The site on this Pseudoalteromonas 3-hydroxyacyl-ACP dehydratase FabZ family protein posed a problem of mixed chemistry. Its helices and strand set methionines, isoleucines and tyrosines beside glutamate, glutamine and histidine, so a binder had to cover nonpolar surface without stranding polar groups. The binder was a nanobody, numbered here sequentially along its chain.

Target sequence: MNIEYNQLIDRIIEHNSLDAIVCESEVPERAPIFEGHFPGNPIIPGVILIEMMAQAGGYIHMLSKNFEEMAYLATVRSAKFRSFVTPNQVLTIRSKIAHHGDGYLICKAKIYDATGAVVADSELMLKLQRFANEQMRSHIKNIALQAGWKGHDL

Starting nanobody: QVKLQESGGGLVQPGESLTLSCAVSVRNSIFSLMGWYRQAPGKQREMVASILSSGSTEYLDSVKGRFTVSRDNTKNTVKLQMNSLKPEDTAIYYCNAQNIRIVRIFDYWGQGTQVTVSS

This is the structural model for those sequences.
């Protein structure tokens, strides 16, 4: 992950259905945020874990619809932080669409550490909106391609 | 904090040229999209020109062929070359920079610089 650029998903591992995704992300040894959170005890802030789960949920819809709409994190309905997330590990993020409403999604997600333990989970509302222009759409598609999306349904 | 500083505005005669420049205070960051908007008195703000980090550009139809946008990704600067200026180009010109990410857009604006084309 690159926290400074808000790029929190490194790899899209699995998108075999229209309503679920598996992603991976590596927690770096060093990042500027760890200087303040906390000195001598680096821990990923819970808001970054929420954003990570939101990005996974956004990918479900955008990949399956070939980026017809952009997803925006609108509401955190619930979030639980079960364990501290420290540097130098690979996280697995699983997200599914629990409900697809008119212009929005409800996504449920879990983050797993390298041992397979759940470190965080959430229920998020993502608002759906058409891209403002093709430049924005193509930029977002390129981020997904860099994360290993093949440009077609898996 | 991200701060945008415009320069190069002023008063010119019709047919003359101006170059607007915008510098961004953040190091080691490449914005997804940079560009220029303008707002004339009593009008809505409109996009004039935009440029992706890849170099792809987009222009307002009324400025195509007269205006050219460019950027330097290493210096985090964006420039607008305005040729063949017309009185209708009179406006406050705003620098804009965006980081476009999955589920989030970060949007930054300059204070604006006045361009006046006398009739």
């Amino acid at each position: 992950m690159n926290i400074e650029y808000n790029q929190l998903i490194d790899r899209i591992i699995e998108h075999n259905s229209l309503d679920a995704i598996v992603c991976e992300s590596e927690v770096p040894e060093r990042a500027p945020i760890f200087e303040g959170h906390f000195p001598g005890n680096p821990i990923i802030p819970g808001v970054i874990l929420i954003e990570m789960m939101a990005q996974a949920g956004g990918y479900i819809h955008m990949l399956s619809k070939n980026f017809e709409e952009m997803a925006y994190l609108a509401t955190v309905r619930s979030a639980k932080f079960r364990s501290f997330v420290t540097p130098n590990q690979v996280l697995t993020i699983r997200s599914k669409i629990a409900h697809h409403g008119d212009g929005y999604l409800i996504c449920k997600a879990k983050i797993y550490d390298a041992t397979g333990a759940v470190v965080a989970d959430s229920e998020l509302m993502l608002k759906l909106q058409r891209f403002a222009n093709e430049q924005m759409r193509s930029h977002i598609k390129n981020i997904a391609l860099q994360a290993g999306w093949k440009g077609h349904d898996l | 904090q991200v701060k945008l500083q415009e320069s190069g505005g002023g008063l010119v005669q019709p047919g003359e040229s101006l170059t607007l420049s915008c510098a961004v205070s953040v190091r080691n960051s490449i914005f997804s999209l940079m560009g220029w908007y303008r707002q004339a008195p009593g009008k809505q703000r409109e996009m004039v020109a935009s440029i992706l980090s890849s170099g792809s550009t987009e222009y307002l139809d009324s400025v195509k062929g007269r205006f050219t946008v460019s950027r330097d990704n290493t210096k985090n600067t964006v420039k607008l070359q305005m040729n063949s200026l017309k009185p209708e180009d009179t406006a406050i010109y705003y620098c804009n920079a965006q980081n476009i990410r999955i589920v989030r857009i970060f949007d930054y604006w300059g204070q604006g610089t006045q361009v006046t084309v006398s009739s």

All structures and outcomes were computed, and none was measured experimentally.

## Design 1: Aspartates in CDR2

Predicted affinity for the target improved after S56D+E58D. The binder's Ser56 had made a backbone hydrogen bond to target Gln135, which Asp56 only grazed, while Asp58 lay against that glutamine as Glu58 had. These contacts did not explain the gain, and neither substitution was tested alone. Both were carried forward.

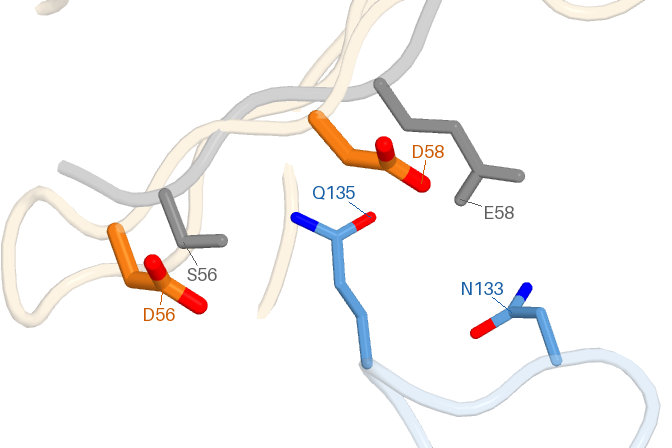
S56D+E58D near target Asn133 and Gln135, with old side chains gray, new ones orange and target residues blue. Each close-up shows one of several predicted models, with close polar atoms joined by dashes; the discussion ignores those that don't recur across predictions.

## Design 2: Positions 58 and 103

D58W+V103S amounted to a large downgrade in predicted binding, and no reliable pose emerged. In CDR3, Val103 had packed against target Ala54, Gln55, Ala71 and Tyr72 and hydrogen-bonded to Leu73, backbone to backbone. Serine may have left that niche underfilled, or tryptophan may have crowded target Gln135.

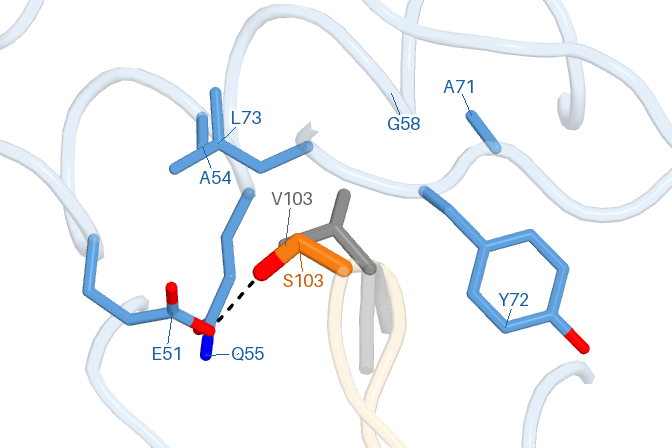
V103S among target Ala54, Gln55, Ala71, Tyr72 and Leu73.

## Design 3: Arginine in CDR2

The S50R variant appeared in the models to bind far less strongly than the running best. The binder's Ser50 had hydrogen-bonded to target Gln135, whereas the arginine variant could not be placed with confidence. Arginine also donates hydrogen bonds, but was probably too long for a spacing that suited a small hydroxyl.

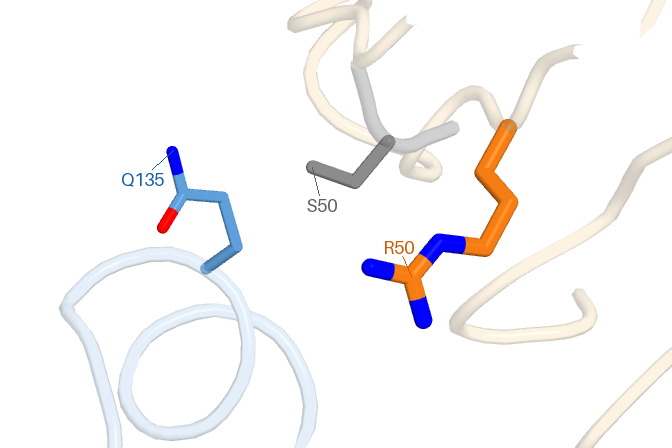
S50R beside target Gln135.

## Design 4: Asparagine in CDR1

L33N rendered the binder much less sticky toward the target in the prediction. Leu33 had rested against target Gln135, and with asparagine the pose became uncertain. Although an amide could in principle pair with glutamine, leucine's nonpolar bulk may have mattered more, either for packing or for supporting the binder's loops.

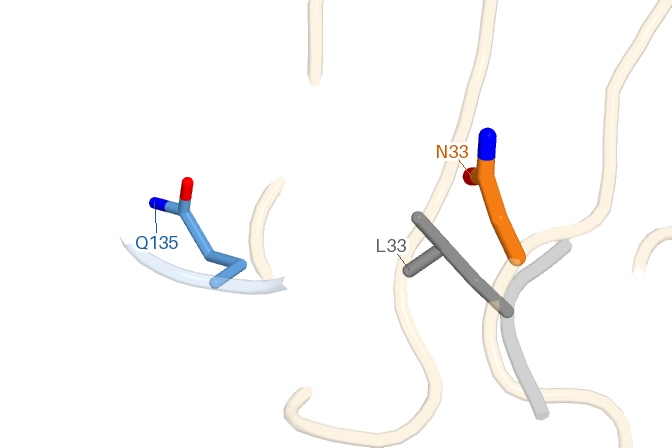
L33N beside target Gln135.

## Design 5: Positions 30 and 102

The modelled grip of the I30L+I102M variant loosened sharply, leaving no dependable pose. In CDR1, Ile30 had only brushed target Tyr5, but in CDR3, Ile102 had nestled among target Gln55, Tyr59, Met62, Ile140 and Ile143. A flexible methionine might have fitted this largely nonpolar pocket poorly, though its effect could not be separated from the leucine's.

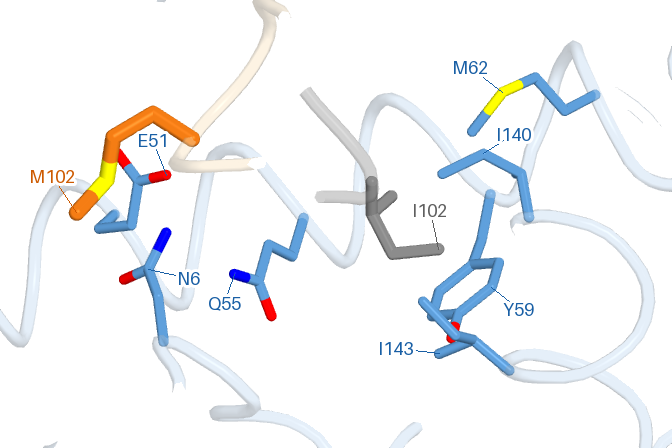
I102M, laid onto the earlier pose, near target Gln55, Tyr59, Met62, Ile140 and Ile143.

## Design 6: Tyrosine in CDR3

The I102Y variant was predicted to engage the target far less strongly than the running best did. Its position on the target was unresolved. The pocket between target Tyr59, Ile140 and Ile143 had accommodated a compact, branched isoleucine, and presumably lacked room for a rigid ring with a polar tip.

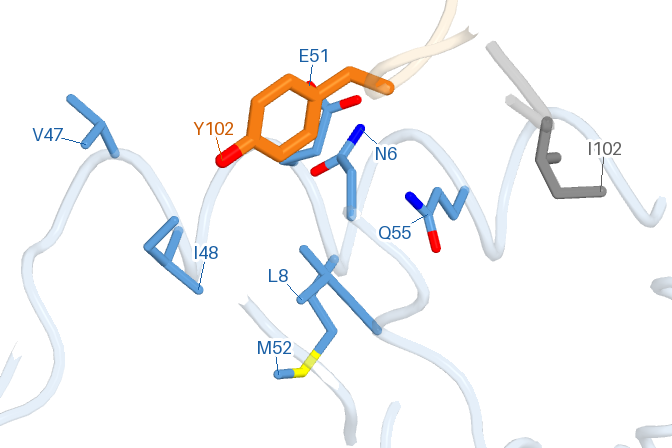
I102Y, laid onto the earlier pose, near target Leu8, Val47, Ile48, Glu51, Met52 and Gln55.

## Design 7: Positions 50 and 52

Computed affinity fell steeply after S50A+L52I, and the complex was poorly defined. In CDR2, alanine removed the hydroxyl with which Ser50 could bond to target Gln135. Isoleucine moved the branch point of Leu52, which had lain against target His139, closer to the backbone. Either change could have been responsible.

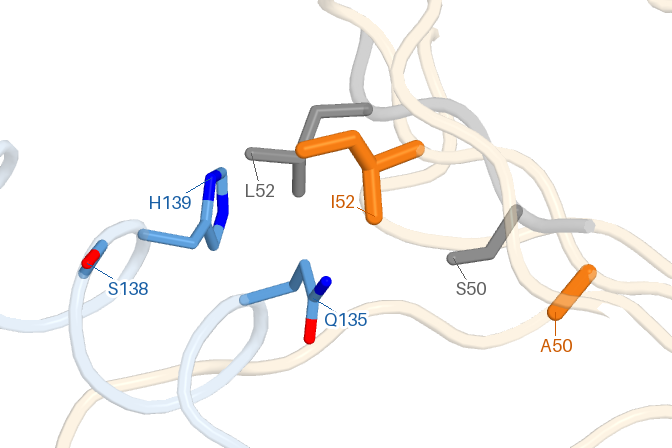
S50A+L52I near target Gln135, Ser138 and His139.

## Design 8: Aromatic rings in CDR1

S32W+L33Y represented a major downgrade in modelled binding. The binder's Ser32 had both touched and hydrogen-bonded to target His139, and Leu33 had leaned on target Gln135. No credible pose remained, suggesting that one or both rings were too bulky so close to the target helix.

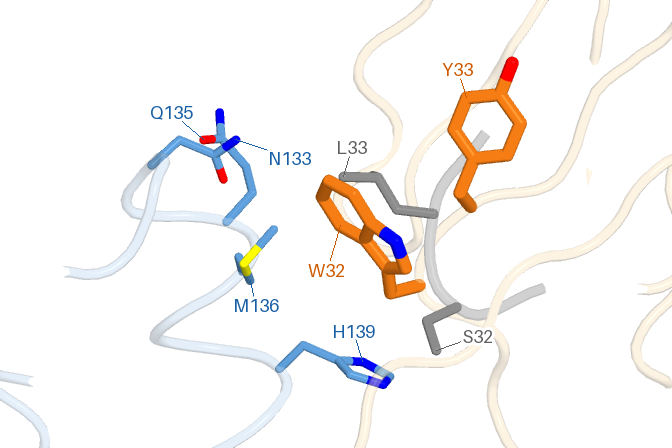
S32W+L33Y near target Asn133, Gln135, Met136 and His139.

## Design 9: Aliphatic exchanges in CDR3

The I100L+V103I variant seemed, by computation, to bind much less strongly than the running best. Ile100 had packed against target Met136, His139 and Ile140, with a backbone hydrogen bond to His139, while Val103 had adjoined the target strand. Both replacements stayed nonpolar, yet no convincing pose resulted, which implied sensitivity to shape at one position or both.

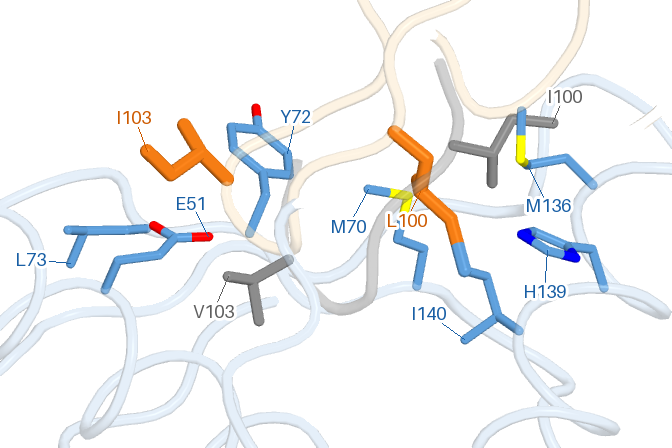
I100L+V103I near target Tyr72, Leu73, Met136, His139 and Ile140.

## Design 10: Threonine at 105

I105T left the binder far less sticky in the prediction, without a settled pose. In CDR3, Ile105 had covered target Met70, Tyr72 and Met136. Threonine kept the branching but was smaller and brought a hydroxyl, whose loss of water this oily patch probably could not repay.

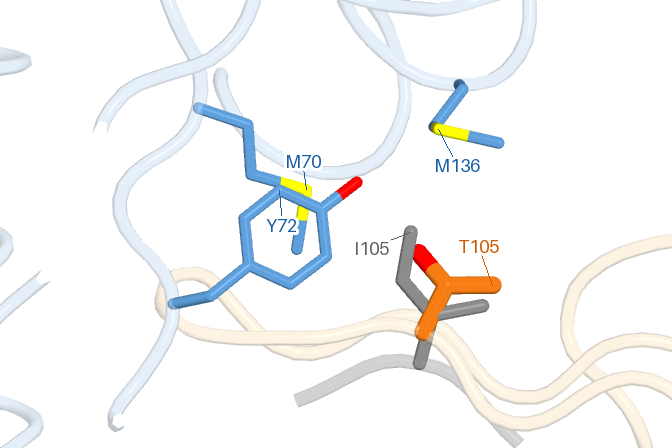
I105T, laid onto the earlier pose, beside target Met70, Tyr72 and Met136.

## Design 11: Threonine at 103

The predicted grip of the V103T variant slackened greatly, and its placement was unreliable. Threonine nearly matches valine in shape, so this design chiefly probed polarity. The niche formed by target Ala54, Gln55, Ala71 and Tyr72 apparently favored a methyl over a hydroxyl, consistent with the earlier serine variant.

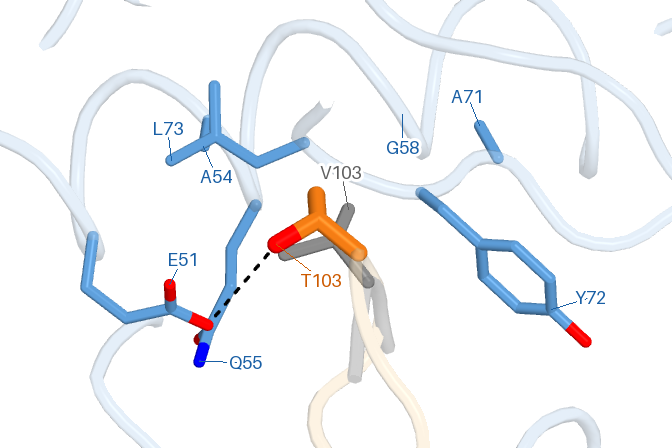
V103T among target Ala54, Gln55, Ala71, Tyr72 and Leu73.

## Design 12: The CDR3 arginines

In the models, the R101Y+R104S variant engaged the target less strongly than the running best did, and lacked a trustworthy pose. Arg101 had hydrogen-bonded to the backbone of target Tyr5 and packed against Tyr5 and Asn6. Arg104 had formed a salt bridge with target Glu51. Losing that charge pair was a plausible cause, but the tyrosine may also have contributed.

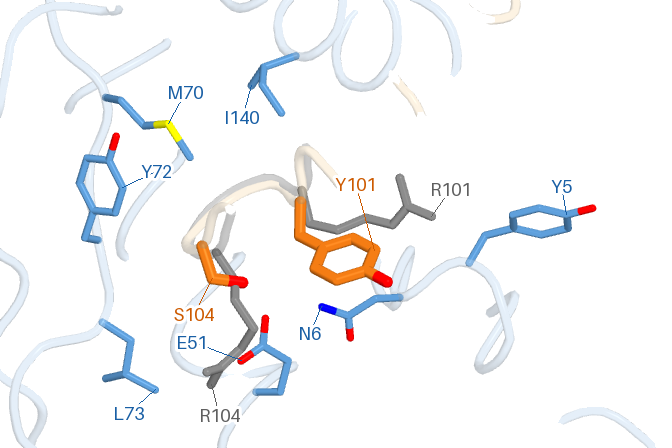
R101Y+R104S near target Tyr5, Asn6 and Glu51.

## Design 13: Glutamate at 101

Expected affinity dropped markedly after R101E, with no assured pose. Unlike the binder's arginine, a glutamate side chain could not donate a hydrogen bond to the backbone of target Tyr5. It may also have placed negative charge unfavorably near the target's acidic residues.

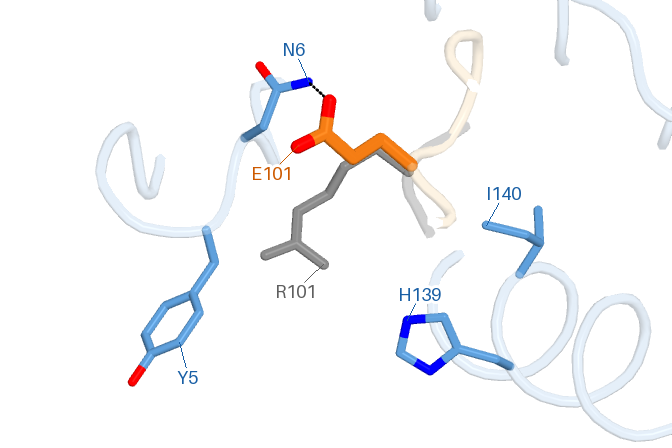
R101E near target Tyr5, Asn6, His139 and Ile140.

## Design 14: Positions 30 and 101

I30V+R101H counted as an upgrade to predicted binding. Val30 packed against target Tyr5, which Ile30 had merely skimmed. His101 gave up arginine's contacts with Tyr5, but still lay against target Asn6 and now hydrogen-bonded to it. Histidine is usually neutral, so positive charge seemed dispensable here. Neither substitution could be credited alone, and both entered the running best.

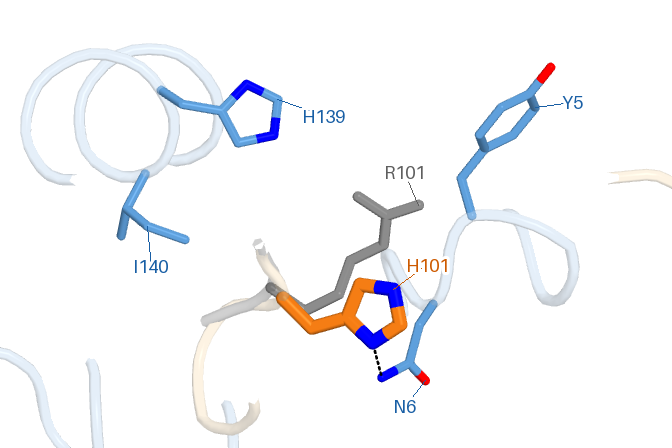
R101H near target Tyr5, Asn6, His139 and Ile140.

## Design 15: Positions 30 and 52

The V30P+L52I variant appeared to bind far less strongly than the running best in the prediction, and its pose was doubtful. Val30 had contacted target Tyr5, and Leu52 had spanned target Gln135 and His139. Proline may have distorted CDR1. L52I had now featured in two large losses, casting suspicion on it, although it was never isolated.

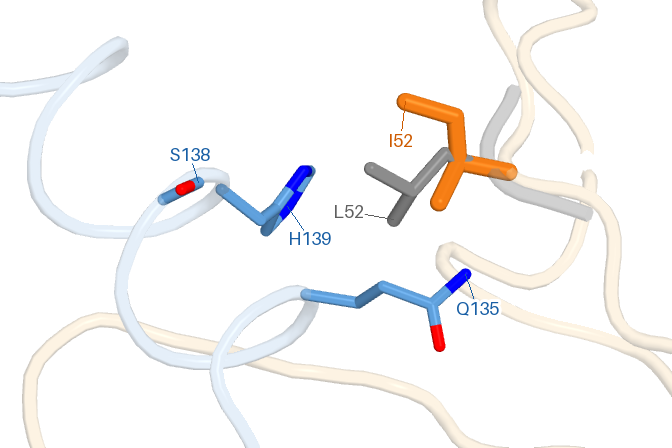
L52I near target Gln135, Ser138 and His139.

## Design 16: Valine at 105

I105V made the modelled binder stickier toward the target and was retained. Valine preserved isoleucine's packing against target Met70, Tyr72 and Met136, while the binder's Ser50 gained a backbone hydrogen bond to target Gln135. The shorter side chain may have let the binder settle more comfortably. Because valine and threonine are similar in size, the loss with I105T probably reflected polarity.

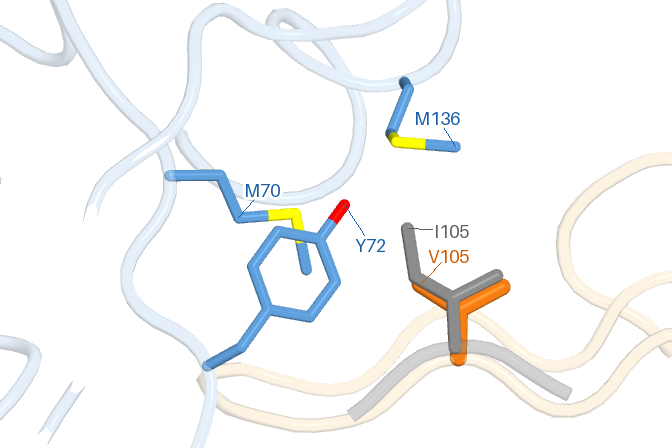
I105V beside target Met70, Tyr72 and Met136.

## Design 17: Amides at 33 and 58

The computed grip of the L33N+D58Q variant weakened drastically, and no clear pose was found. The binder's Leu33 and Asp58 had both rested on target Gln135. L33N alone had already produced a large loss and could have accounted for this one, leaving the effect of glutamine unknown.

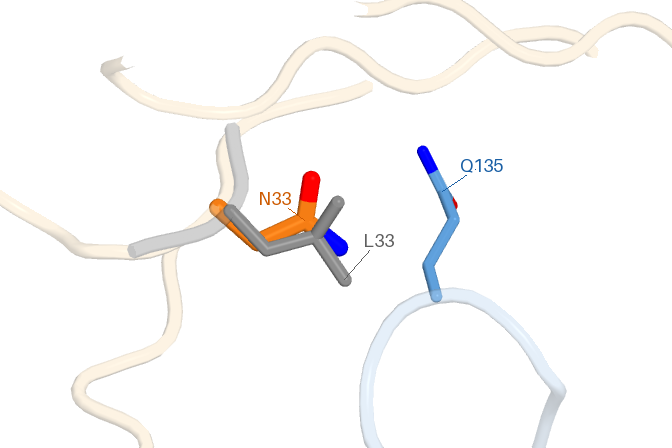
L33N beside target Gln135.

## Design 18: Proline at 31

The F31P variant was predicted to engage the target more strongly than the running best did, and it was kept. Neither phenylalanine nor proline made a lasting target contact, but the binder's Asn28 now packed against target Glu4, and its Ser29 against target Tyr5. Proline restricts the backbone and may have shaped CDR1 to present these neighbors.

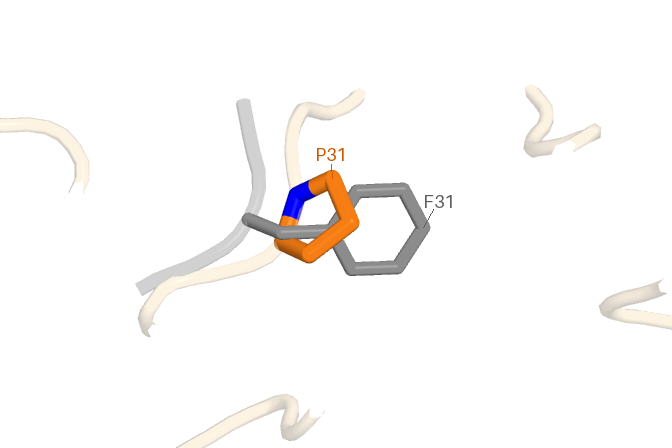
F31P, with no target residue close enough to be drawn.

## What the predictions favored

The best design combined I30V+F31P+S56D+E58D+R101H+I105V. It was predicted to bind far better than the starting nanobody, although its modelled interface was only moderately certain.

Final nanobody: QVKLQESGGGLVQPGESLTLSCAVSVRNSVPSLMGWYRQAPGKQREMVASILSSGDTDYLDSVKGRFTVSRDNTKNTVKLQMNSLKPEDTAIYYCNAQNIHIVRVFDYWGQGTQVTVSS

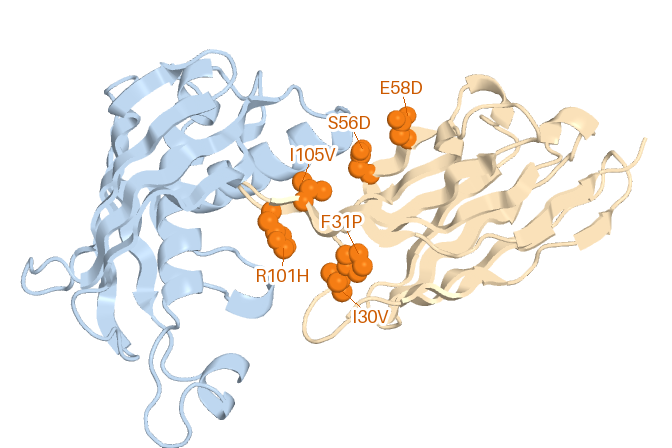
The final complex, with the target pale blue, the binder pale orange and the substituted side chains as orange spheres.

The predictions favored a core of compact, branched, nonpolar side chains in CDR3. Ile100 covered target Met136, His139 and Ile140, and Ile102 sat among target Gln55, Tyr59, Ile140 and Ile143. Val103 packed by target Ala54 and Tyr72 and bonded to the Leu73 backbone, while Val105 covered target Met70, Tyr72 and Met136. Alongside them, Arg104 supplied a positive charge for target Glu51, and His101 a hydrogen bond to target Asn6.

Around this core, the models favored small hydroxyls at binder positions 32 and 50 for target His139 and Gln135, with leucines at 33 and 52 against the same helix. They also favored valine at 30 against target Tyr5, proline at 31, and the aspartates at 56 and 58 as a pair.

The clearest changes to avoid, each predicted to be costly alone, were threonine at binder position 103 or 105, tyrosine at 102, glutamate at 101, arginine at 50 and asparagine at 33.